Scientist: The target is a carrier domain-containing protein from Burkholderiaceae: MKADLRSIISETACLDVPVASLSDTDDLYAVGLSSLGTIRVMLAIEEALGIEIPAELITFDLFQSIESLARMLASLKQDRRTECAPFAAMQRRE

The starting nanobody, numbered sequentially along its chain, is: EVQLVESGGGLVQPGGSLRLSCAASGFRFNHYMMSWVRQAPGKGLEWVAVIIALIDETDYVDSVKGRFTISRDNAKKSLYLQMNSLRAEDTAVYYCARVKSKGFGLELLEIVVRGQGTLVTVSS

Computed backbone of the complex, before any changes:
């Protein structure tokens, strides 16, 4: 999870430093994450998940660090397993 | 150039196993949902399995649950389908696909890119 998240951030957020130089808890805003950067990161995460992130989860604090983003993803992973979602969303007509 | 190249198809007896591979190039493989779809002779496309990026959750059509396993290797940019306990009704052309969700929440998947396919024939 975190390795792929770091890959997405590296490609979309346009930070002032390499993502490899950051710890999970380092402040992303302090190293150049802009308003546009947050939008680009969120769109890439939604593409990777195949869902739209609920708006109530999209807060300023969500983008604070790699760790805060990872906690949100872990909560979505738990919710998906708990729902036991049927394969129907993946079946296309014909 | 975005490419998906399937391999590993062939002729196998009922109850046998095959492992399909898909080599991806030209895009950031680990950023996207990937899927296997199949088309039996004279039939439309059927979703077989999906693997979600980031969280690596998988899902399957009911007819293959417990028999097929989708997996990915992001370092090798490769997608796999392990098919066990094969039956005649599994005979189809199998396609590797990059997919996306359409709409809000969990919606119908949409094929963005598909390979040329690999034929799996299950016959006595």
């Amino acid at each position: 999870m975190k390795a792929d998240l770091r890959s997405i951030i590296s490609e979309t957020a346009c930070l002032d430093v390499p993502v490899a130089s950051l710890s999970d808890t380092d402040d992303l805003y302090a190293v150049g994450l802009s308003s546009l950067g947050t939008i680009r990161v969120m769109l890439a995460i939604e593409e990777a998940l195949g869902i739209e992130i609920p708006a109530e989860l999209i807060t300023f604090d969500l983008f604070q660090s790699i760790e805060s983003l990872a906690r949100m993803l872990a909560s979505l992973k738990q919710d998906r397993r708990t729902e036991c979602a049927p394969f129907a969303a993946m079946q296309r007509r014909e | 150039e975005v490419q998906l190249v399937e391999s590993g198809g062939g002729l196998v007896q009922p109850g046998g196993s095959l492992r399909l591979s898909c080599a991806a190039s030209g895009f950031r493989f680990n950023h996207y949902m990937m899927s296997w779809v199949r088309q039996a002779p004279g039939k439309g496309l059927e979703w077989v399995a999906v693997i979600i990026a980031l969280i690596d959750e998988t899902d399957y059509v009911d007819s293959v649950k417990g028999r097929f396993t989708i997996s990915r290797d992001n370092a090798k940019k490769s997608l796999y389908l392990q098919m066990n306990s094969l039956r005649a009704e599994d005979t189809a052309v199998y396609y590797c696909a990059r997919v996306k969700s359409k709409g809000f929440g969990l919606e119908l998947l949409e094929i963005v890119v598909r390979g040329q396919g690999t034929l799996v024939t299950v016959s006595s």

Colleague: All structures and binding effects here are computed predictions rather than measurements.

Scientist: How does Leu106→Arg in the binder's CDR3 look for binding?

Colleague: Promising: predicted binding improves, making this the current lead. The start has no reliable pose, while this variant does. Arg106 makes no lasting target contact, so the contacts leave the gain unexplained.

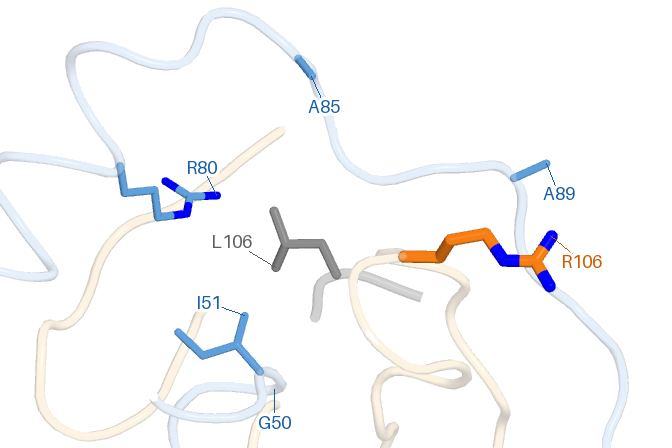
Leu106→Arg, with the old side chain gray, the new one orange, and target residues including Gly50 and Ile51 blue. The close-ups each come from a single predicted structure, whose polar contacts are dashed; the text goes by what most predictions agree on, which may be fewer bonds.

Scientist: Can I order Ala53→Val + Glu110→Asp without worrying about losing binding?

Colleague: No, binding is expected to drop. Ala53 in CDR2 shares a backbone hydrogen bond with target Ala48, and Glu110 in CDR3 rests against target Arg93. The variant cannot be placed reliably. Branched valine may crowd the backbone, or aspartate may fall short.

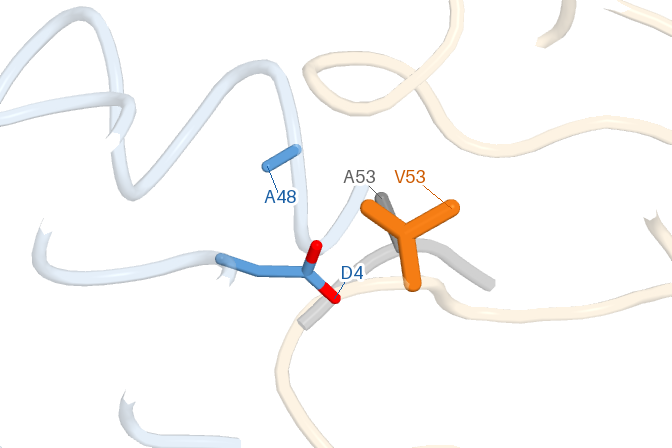
Ala53→Val beside target Asp4 and Ala48.

Scientist: Does Ile52→Thr + Glu107→Gly leave affinity intact?

Colleague: Predicted affinity actually increases, and both replacements enter the current lead. In CDR2, Thr52 keeps isoleucine's contact with target Leu49 but loses target Arg80. In CDR3, Gly107 preserves a backbone hydrogen bond to target Ala88. Binder Met33 now reaches target Gly50, so smaller side chains may allow closer seating.

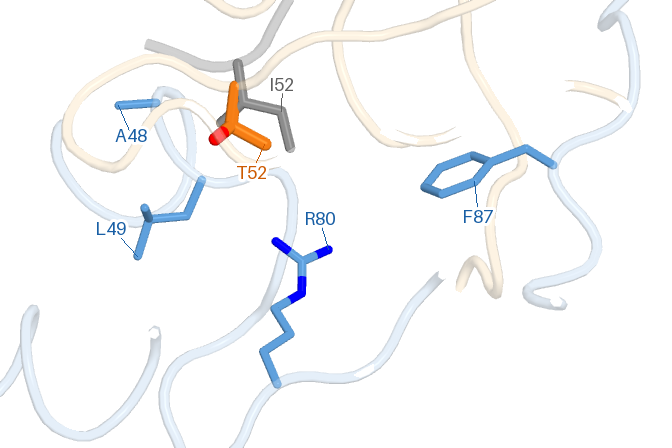
Ile52→Thr with target Leu49, Arg80 and Phe87.

Scientist: If Ile111→Trp were adopted, would it be worth keeping?

Colleague: No, predicted binding declines sharply. Ile111 in CDR3 only grazes target Arg92 and Arg93, yet tryptophan leaves no dependable pose. Those slight contacts explain little; perhaps the bulky ring disturbs the loop.

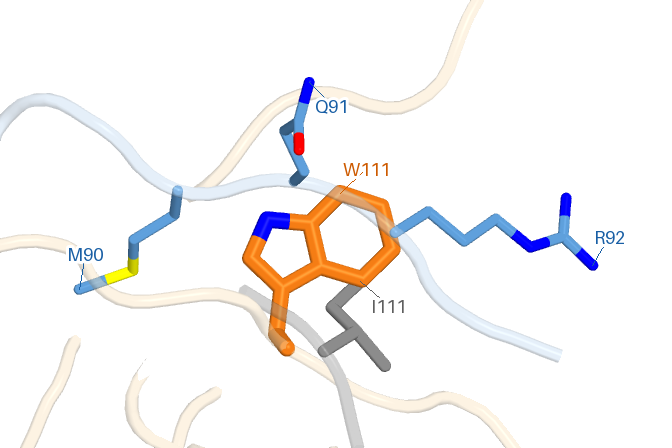
Ile111→Trp near target Met90, Gln91 and Arg92.

Scientist: How does Tyr32→Asn + Glu110→Trp + Ile111→Trp look?

Colleague: Poor; modelled binding deteriorates greatly, with no settled pose. In the current lead, Tyr32 in CDR1 lies against target Glu47, and Glu110 forms a salt bridge with target Arg93. Losing these may matter, but Ile111→Trp is already very damaging alone.

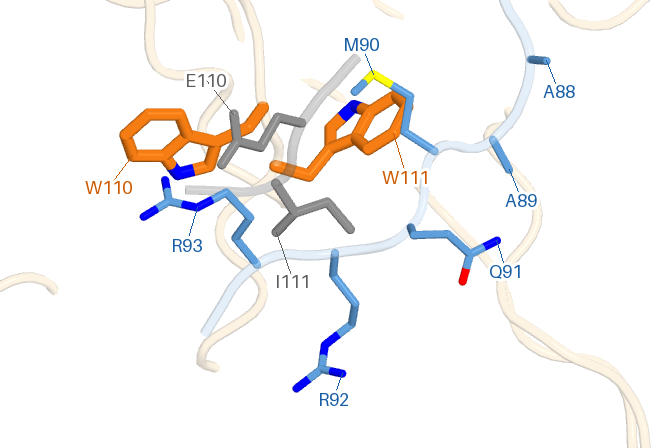
Ile111→Trp + Glu110→Trp overlaid on the earlier pose, near target Arg92 and Arg93.

Scientist: Can I order Ile55→Trp + Glu57→Tyr without risking binding?

Colleague: No, predicted binding drops. In CDR2, Ile55 touches target Leu49 and Lys77, and tryptophan adds target Met1, Leu73 and Leu76. Tyr57, however, trades a salt bridge with target Arg80 for packing against target Arg81. Binder Arg28 also loses its salt bridge to target Glu11, despite new hydrogen bonds there, and binder Asn30 leaves target Asp4. Extra packing apparently cannot repay these polar losses.

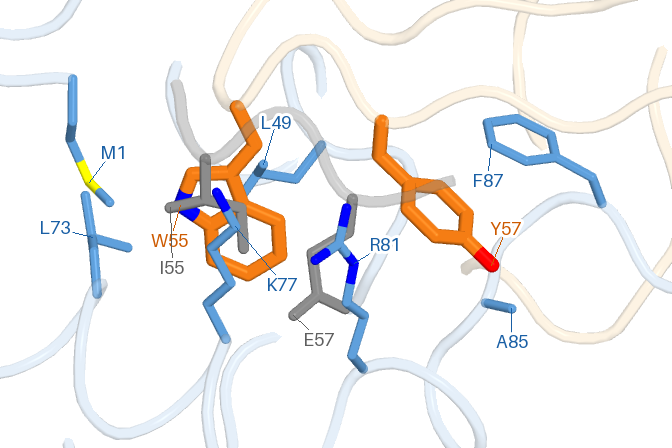
Ile55→Trp + Glu57→Tyr with target Leu49, Leu73, Lys77 and Arg81.

Scientist: Does His31→Gln + Glu57→Asp leave affinity intact?

Colleague: No, computed affinity drops. In CDR1, Gln31 retains histidine's hydrogen bond to target Ser7 and contact with target Ile8, but loses target Glu11. Asp57 loses the salt bridge to target Arg80, perhaps because it is shorter. Either replacement could be responsible.

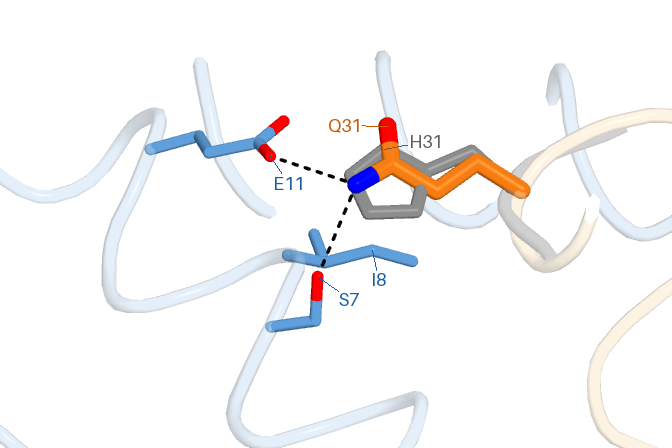
His31→Gln beside target Ser7, Ile8 and Glu11.

Scientist: Would Met33→Phe + Asp59→Ile be worth keeping?

Colleague: No, predicted binding falls steeply, and the pose becomes uncertain. Met33 in CDR1 sits against target Leu49 and Gly50, and Asp59 in CDR2 against target Phe87. A rigid ring may fit less easily than flexible methionine, though this step cannot separate the replacements.

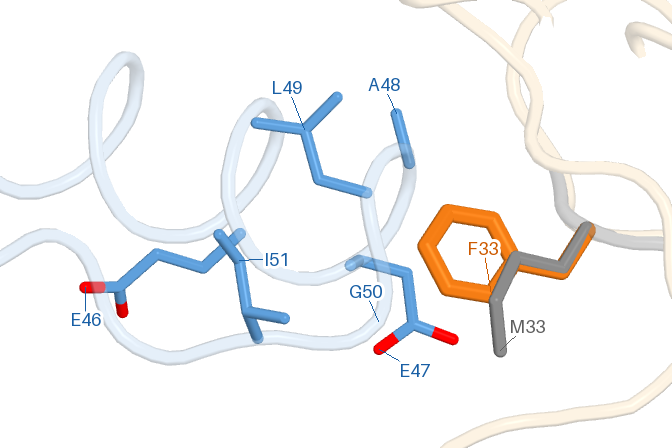
Met33→Phe overlaid on the earlier pose, near target Leu49 and Gly50.

Scientist: How does Leu54→Ile look for binding?

Colleague: Poor; predicted binding deteriorates. Leu54 in CDR2 nestles among the target's helices, touching Asp4, Leu5, Ile8, Ile45, Ala48, Leu49 and Leu73. Isoleucine reaches only target Met1, Ile8 and Ala48. Both are hydrophobic and equally large, so this pocket seems sensitive to where the side chain branches.

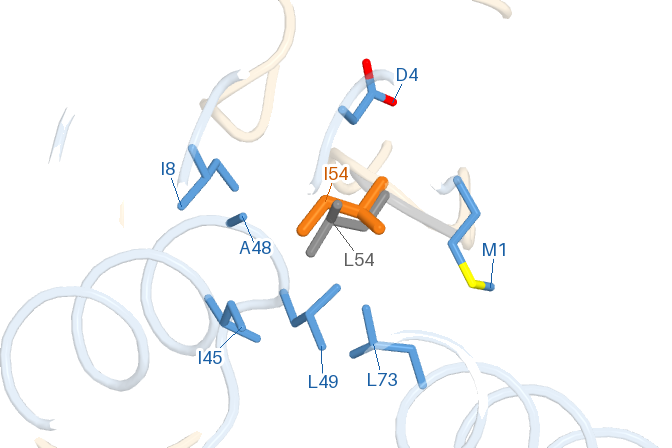
Leu54→Ile among target Ile8, Ile45, Ala48, Leu49 and Leu73.

Scientist: Can I order Ile55→Leu + Glu110→Tyr without losing binding?

Colleague: No, a large drop is expected. No convincing pose remains to preserve Ile55's packing against target Leu49 and Lys77. Neutral tyrosine cannot replace Glu110's salt bridge to target Arg93, though leucine's shape may also contribute.

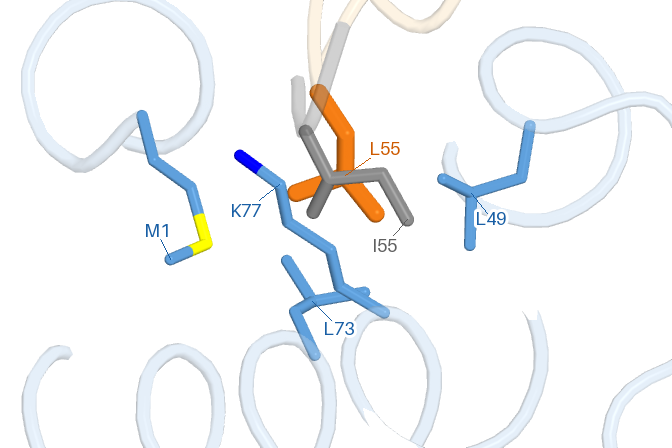
Ile55→Leu with target Leu49, Leu73 and Lys77.

Scientist: Does Ala53→Ile + Glu110→Met leave affinity intact?

Colleague: No, predicted affinity plunges, without a reliable pose. Isoleucine may crowd the backbone bond to target Ala48, and methionine has no charge to offer target Arg93. These positions again change together, so the cause stays unresolved.

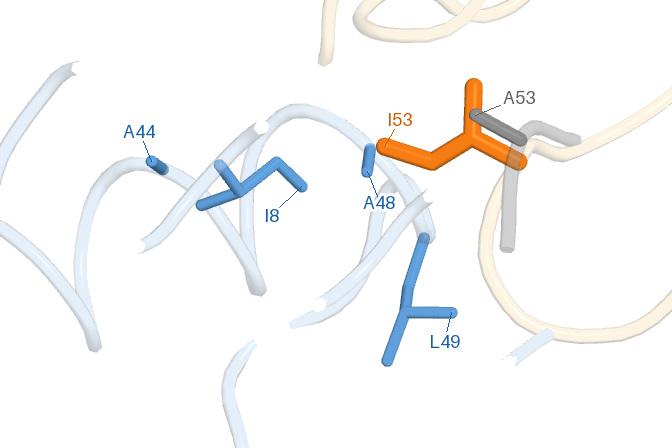
Ala53→Ile overlaid on the earlier pose, near target Ile8 and Ala48.

Scientist: If Tyr32→Leu + Ile55→Arg + Asp59→Asn were adopted, would it be worth keeping?

Colleague: No, modelled binding declines severely. The original residues touch target Glu47, Leu49, Lys77 and Phe87, whereas the variant has no clear placement. Putting arginine's charge beside hydrophobic target Leu49 is one plausible cost.

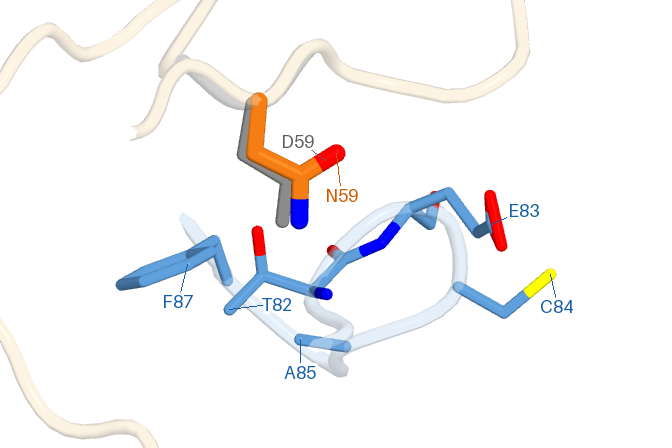
Asp59→Asn overlaid on the earlier pose, near target Glu83 and Phe87.

Scientist: How does Arg28→Tyr + Arg106→Pro + Leu108→Ile look?

Colleague: Unremarkable, with predicted binding about unchanged, so the current lead stays. In CDR1, Tyr28 exchanges a salt bridge with target Glu11 for a hydrogen bond and packing. In CDR3, Pro106 only brushes target Pro86, where arginine packs, and Ile108 gains contact with target Gln91. Binder Leu109 loses target Phe87. Gains and losses may cancel.

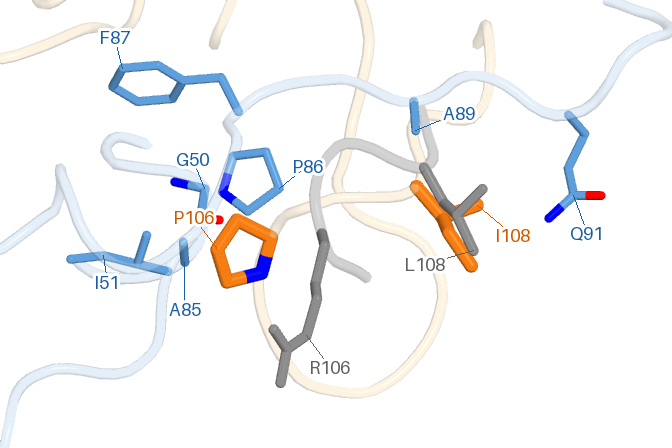
Arg106→Pro + Leu108→Ile near target Pro86, Phe87 and Gln91, with the old binder overlaid on the new pose.

Scientist: Can I order His31→Leu without worrying about binding?

Colleague: No, binding is predicted to drop. Leucine still touches target Ile8 but loses target Glu11 and the hydrogen bond to target Ser7. Binder Leu54 and Asn74 lose target Leu5 and Asp4, respectively, although binder Asp59 gains target Pro86. Histidine's polar ring seems suited to this partly polar surface.

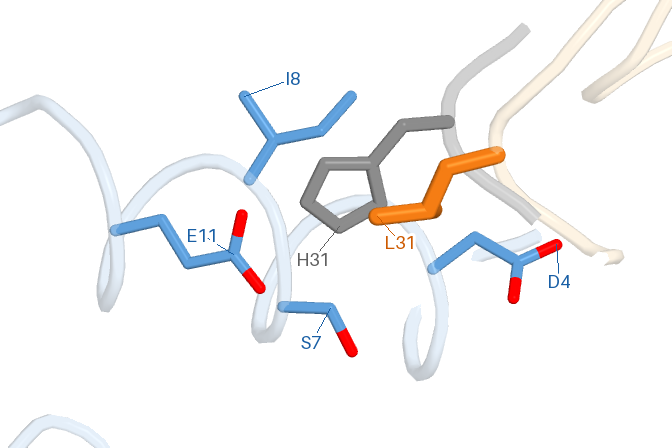
His31→Leu beside target Ser7, Ile8 and Glu11.

Scientist: Does Phe104→Gly + Gly107→Glu + Leu108→Asn leave affinity intact?

Colleague: Predicted affinity actually increases greatly, and this becomes the current lead. In CDR3, Phe104 and Leu108 lack stable target contacts, whereas Gly104 forms a backbone hydrogen bond with target Glu52 and Asn108 hydrogen-bonds to target Arg92. Position 107, glutamate again, shifts its backbone bond from target Ala88 to Arg92. Shedding idle hydrophobic groups may help the loop settle, but the credit belongs to the combination.

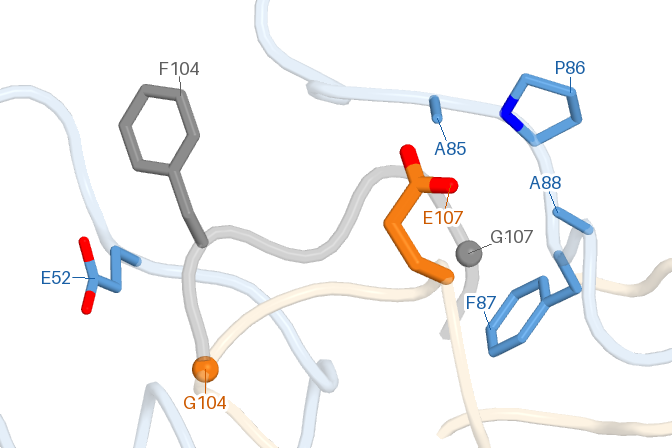
Gly107→Glu + Phe104→Gly with target Glu52, Phe87 and Ala88.

Scientist: Would Tyr32→Arg + Thr52→Val + Leu54→Tyr be worth keeping?

Colleague: No, predicted binding declines sharply, with no trustworthy pose. In the current lead, Tyr32 touches target Glu47, Thr52 touches target Leu49 and Phe87, and Leu54 fills the helical pocket. Tyrosine may be too large for that pocket, though this step does not isolate it.

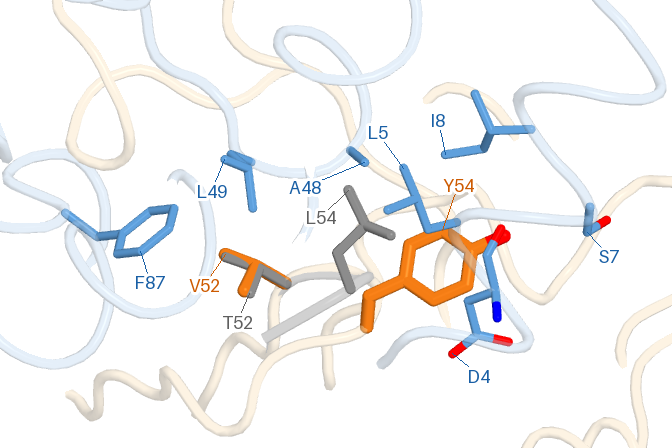
Leu54→Tyr + Thr52→Val overlaid on the earlier pose, near target Ile8, Leu49 and Phe87.

Scientist: Which design ranks best overall?

Colleague: The one carrying Ile52→Thr + Phe104→Gly + Leu106→Arg + Leu108→Asn, predicted to bind far better than the start: EVQLVESGGGLVQPGGSLRLSCAASGFRFNHYMMSWVRQAPGKGLEWVAVITALIDETDYVDSVKGRFTISRDNAKKSLYLQMNSLRAEDTAVYYCARVKSKGGGRENLEIVVRGQGTLVTVSS

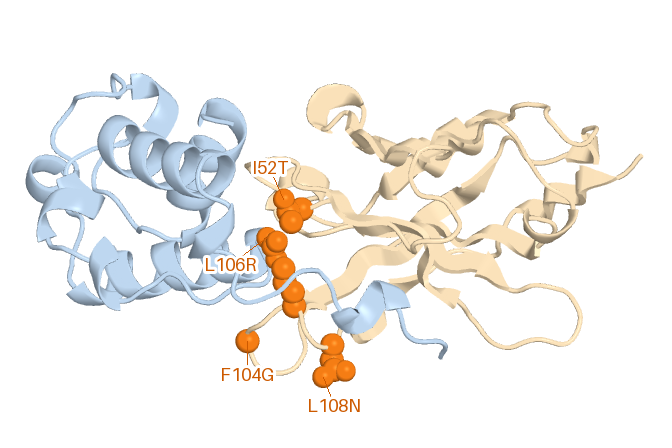
The final complex, with the target pale blue, the binder pale orange, and side chains differing from the start as orange spheres.

Scientist: What does this target want from a binder?

Colleague: The predictions favor a closely fitted hydrophobic CDR2: Leu54 between the helices, small Ala53 against target Ala48, and Thr52 and Ile55 against target Leu49. Around it, they favor polar partners, with binder His31 on target Ser7, Asn30 on target Asp4, and Arg28 on target Glu11. Binder Met33, Asp59 and Leu109 gather around target Phe87.

In CDR3, they favor hydrogen bonding: Gly104 with target Glu52, Arg106 with the backbone of target Leu49 and Ala88, and Glu107 and Asn108 with target Arg92.

They disfavor isoleucine at binder position 54, leucine at 31 and tryptophan at 111. More tentatively, since the evidence comes from combined replacements, they argue against enlarging Ala53 or replacing Tyr32, Ile55, Glu57, Asp59 or Glu110, although Glu110 has no steady contact in the final model.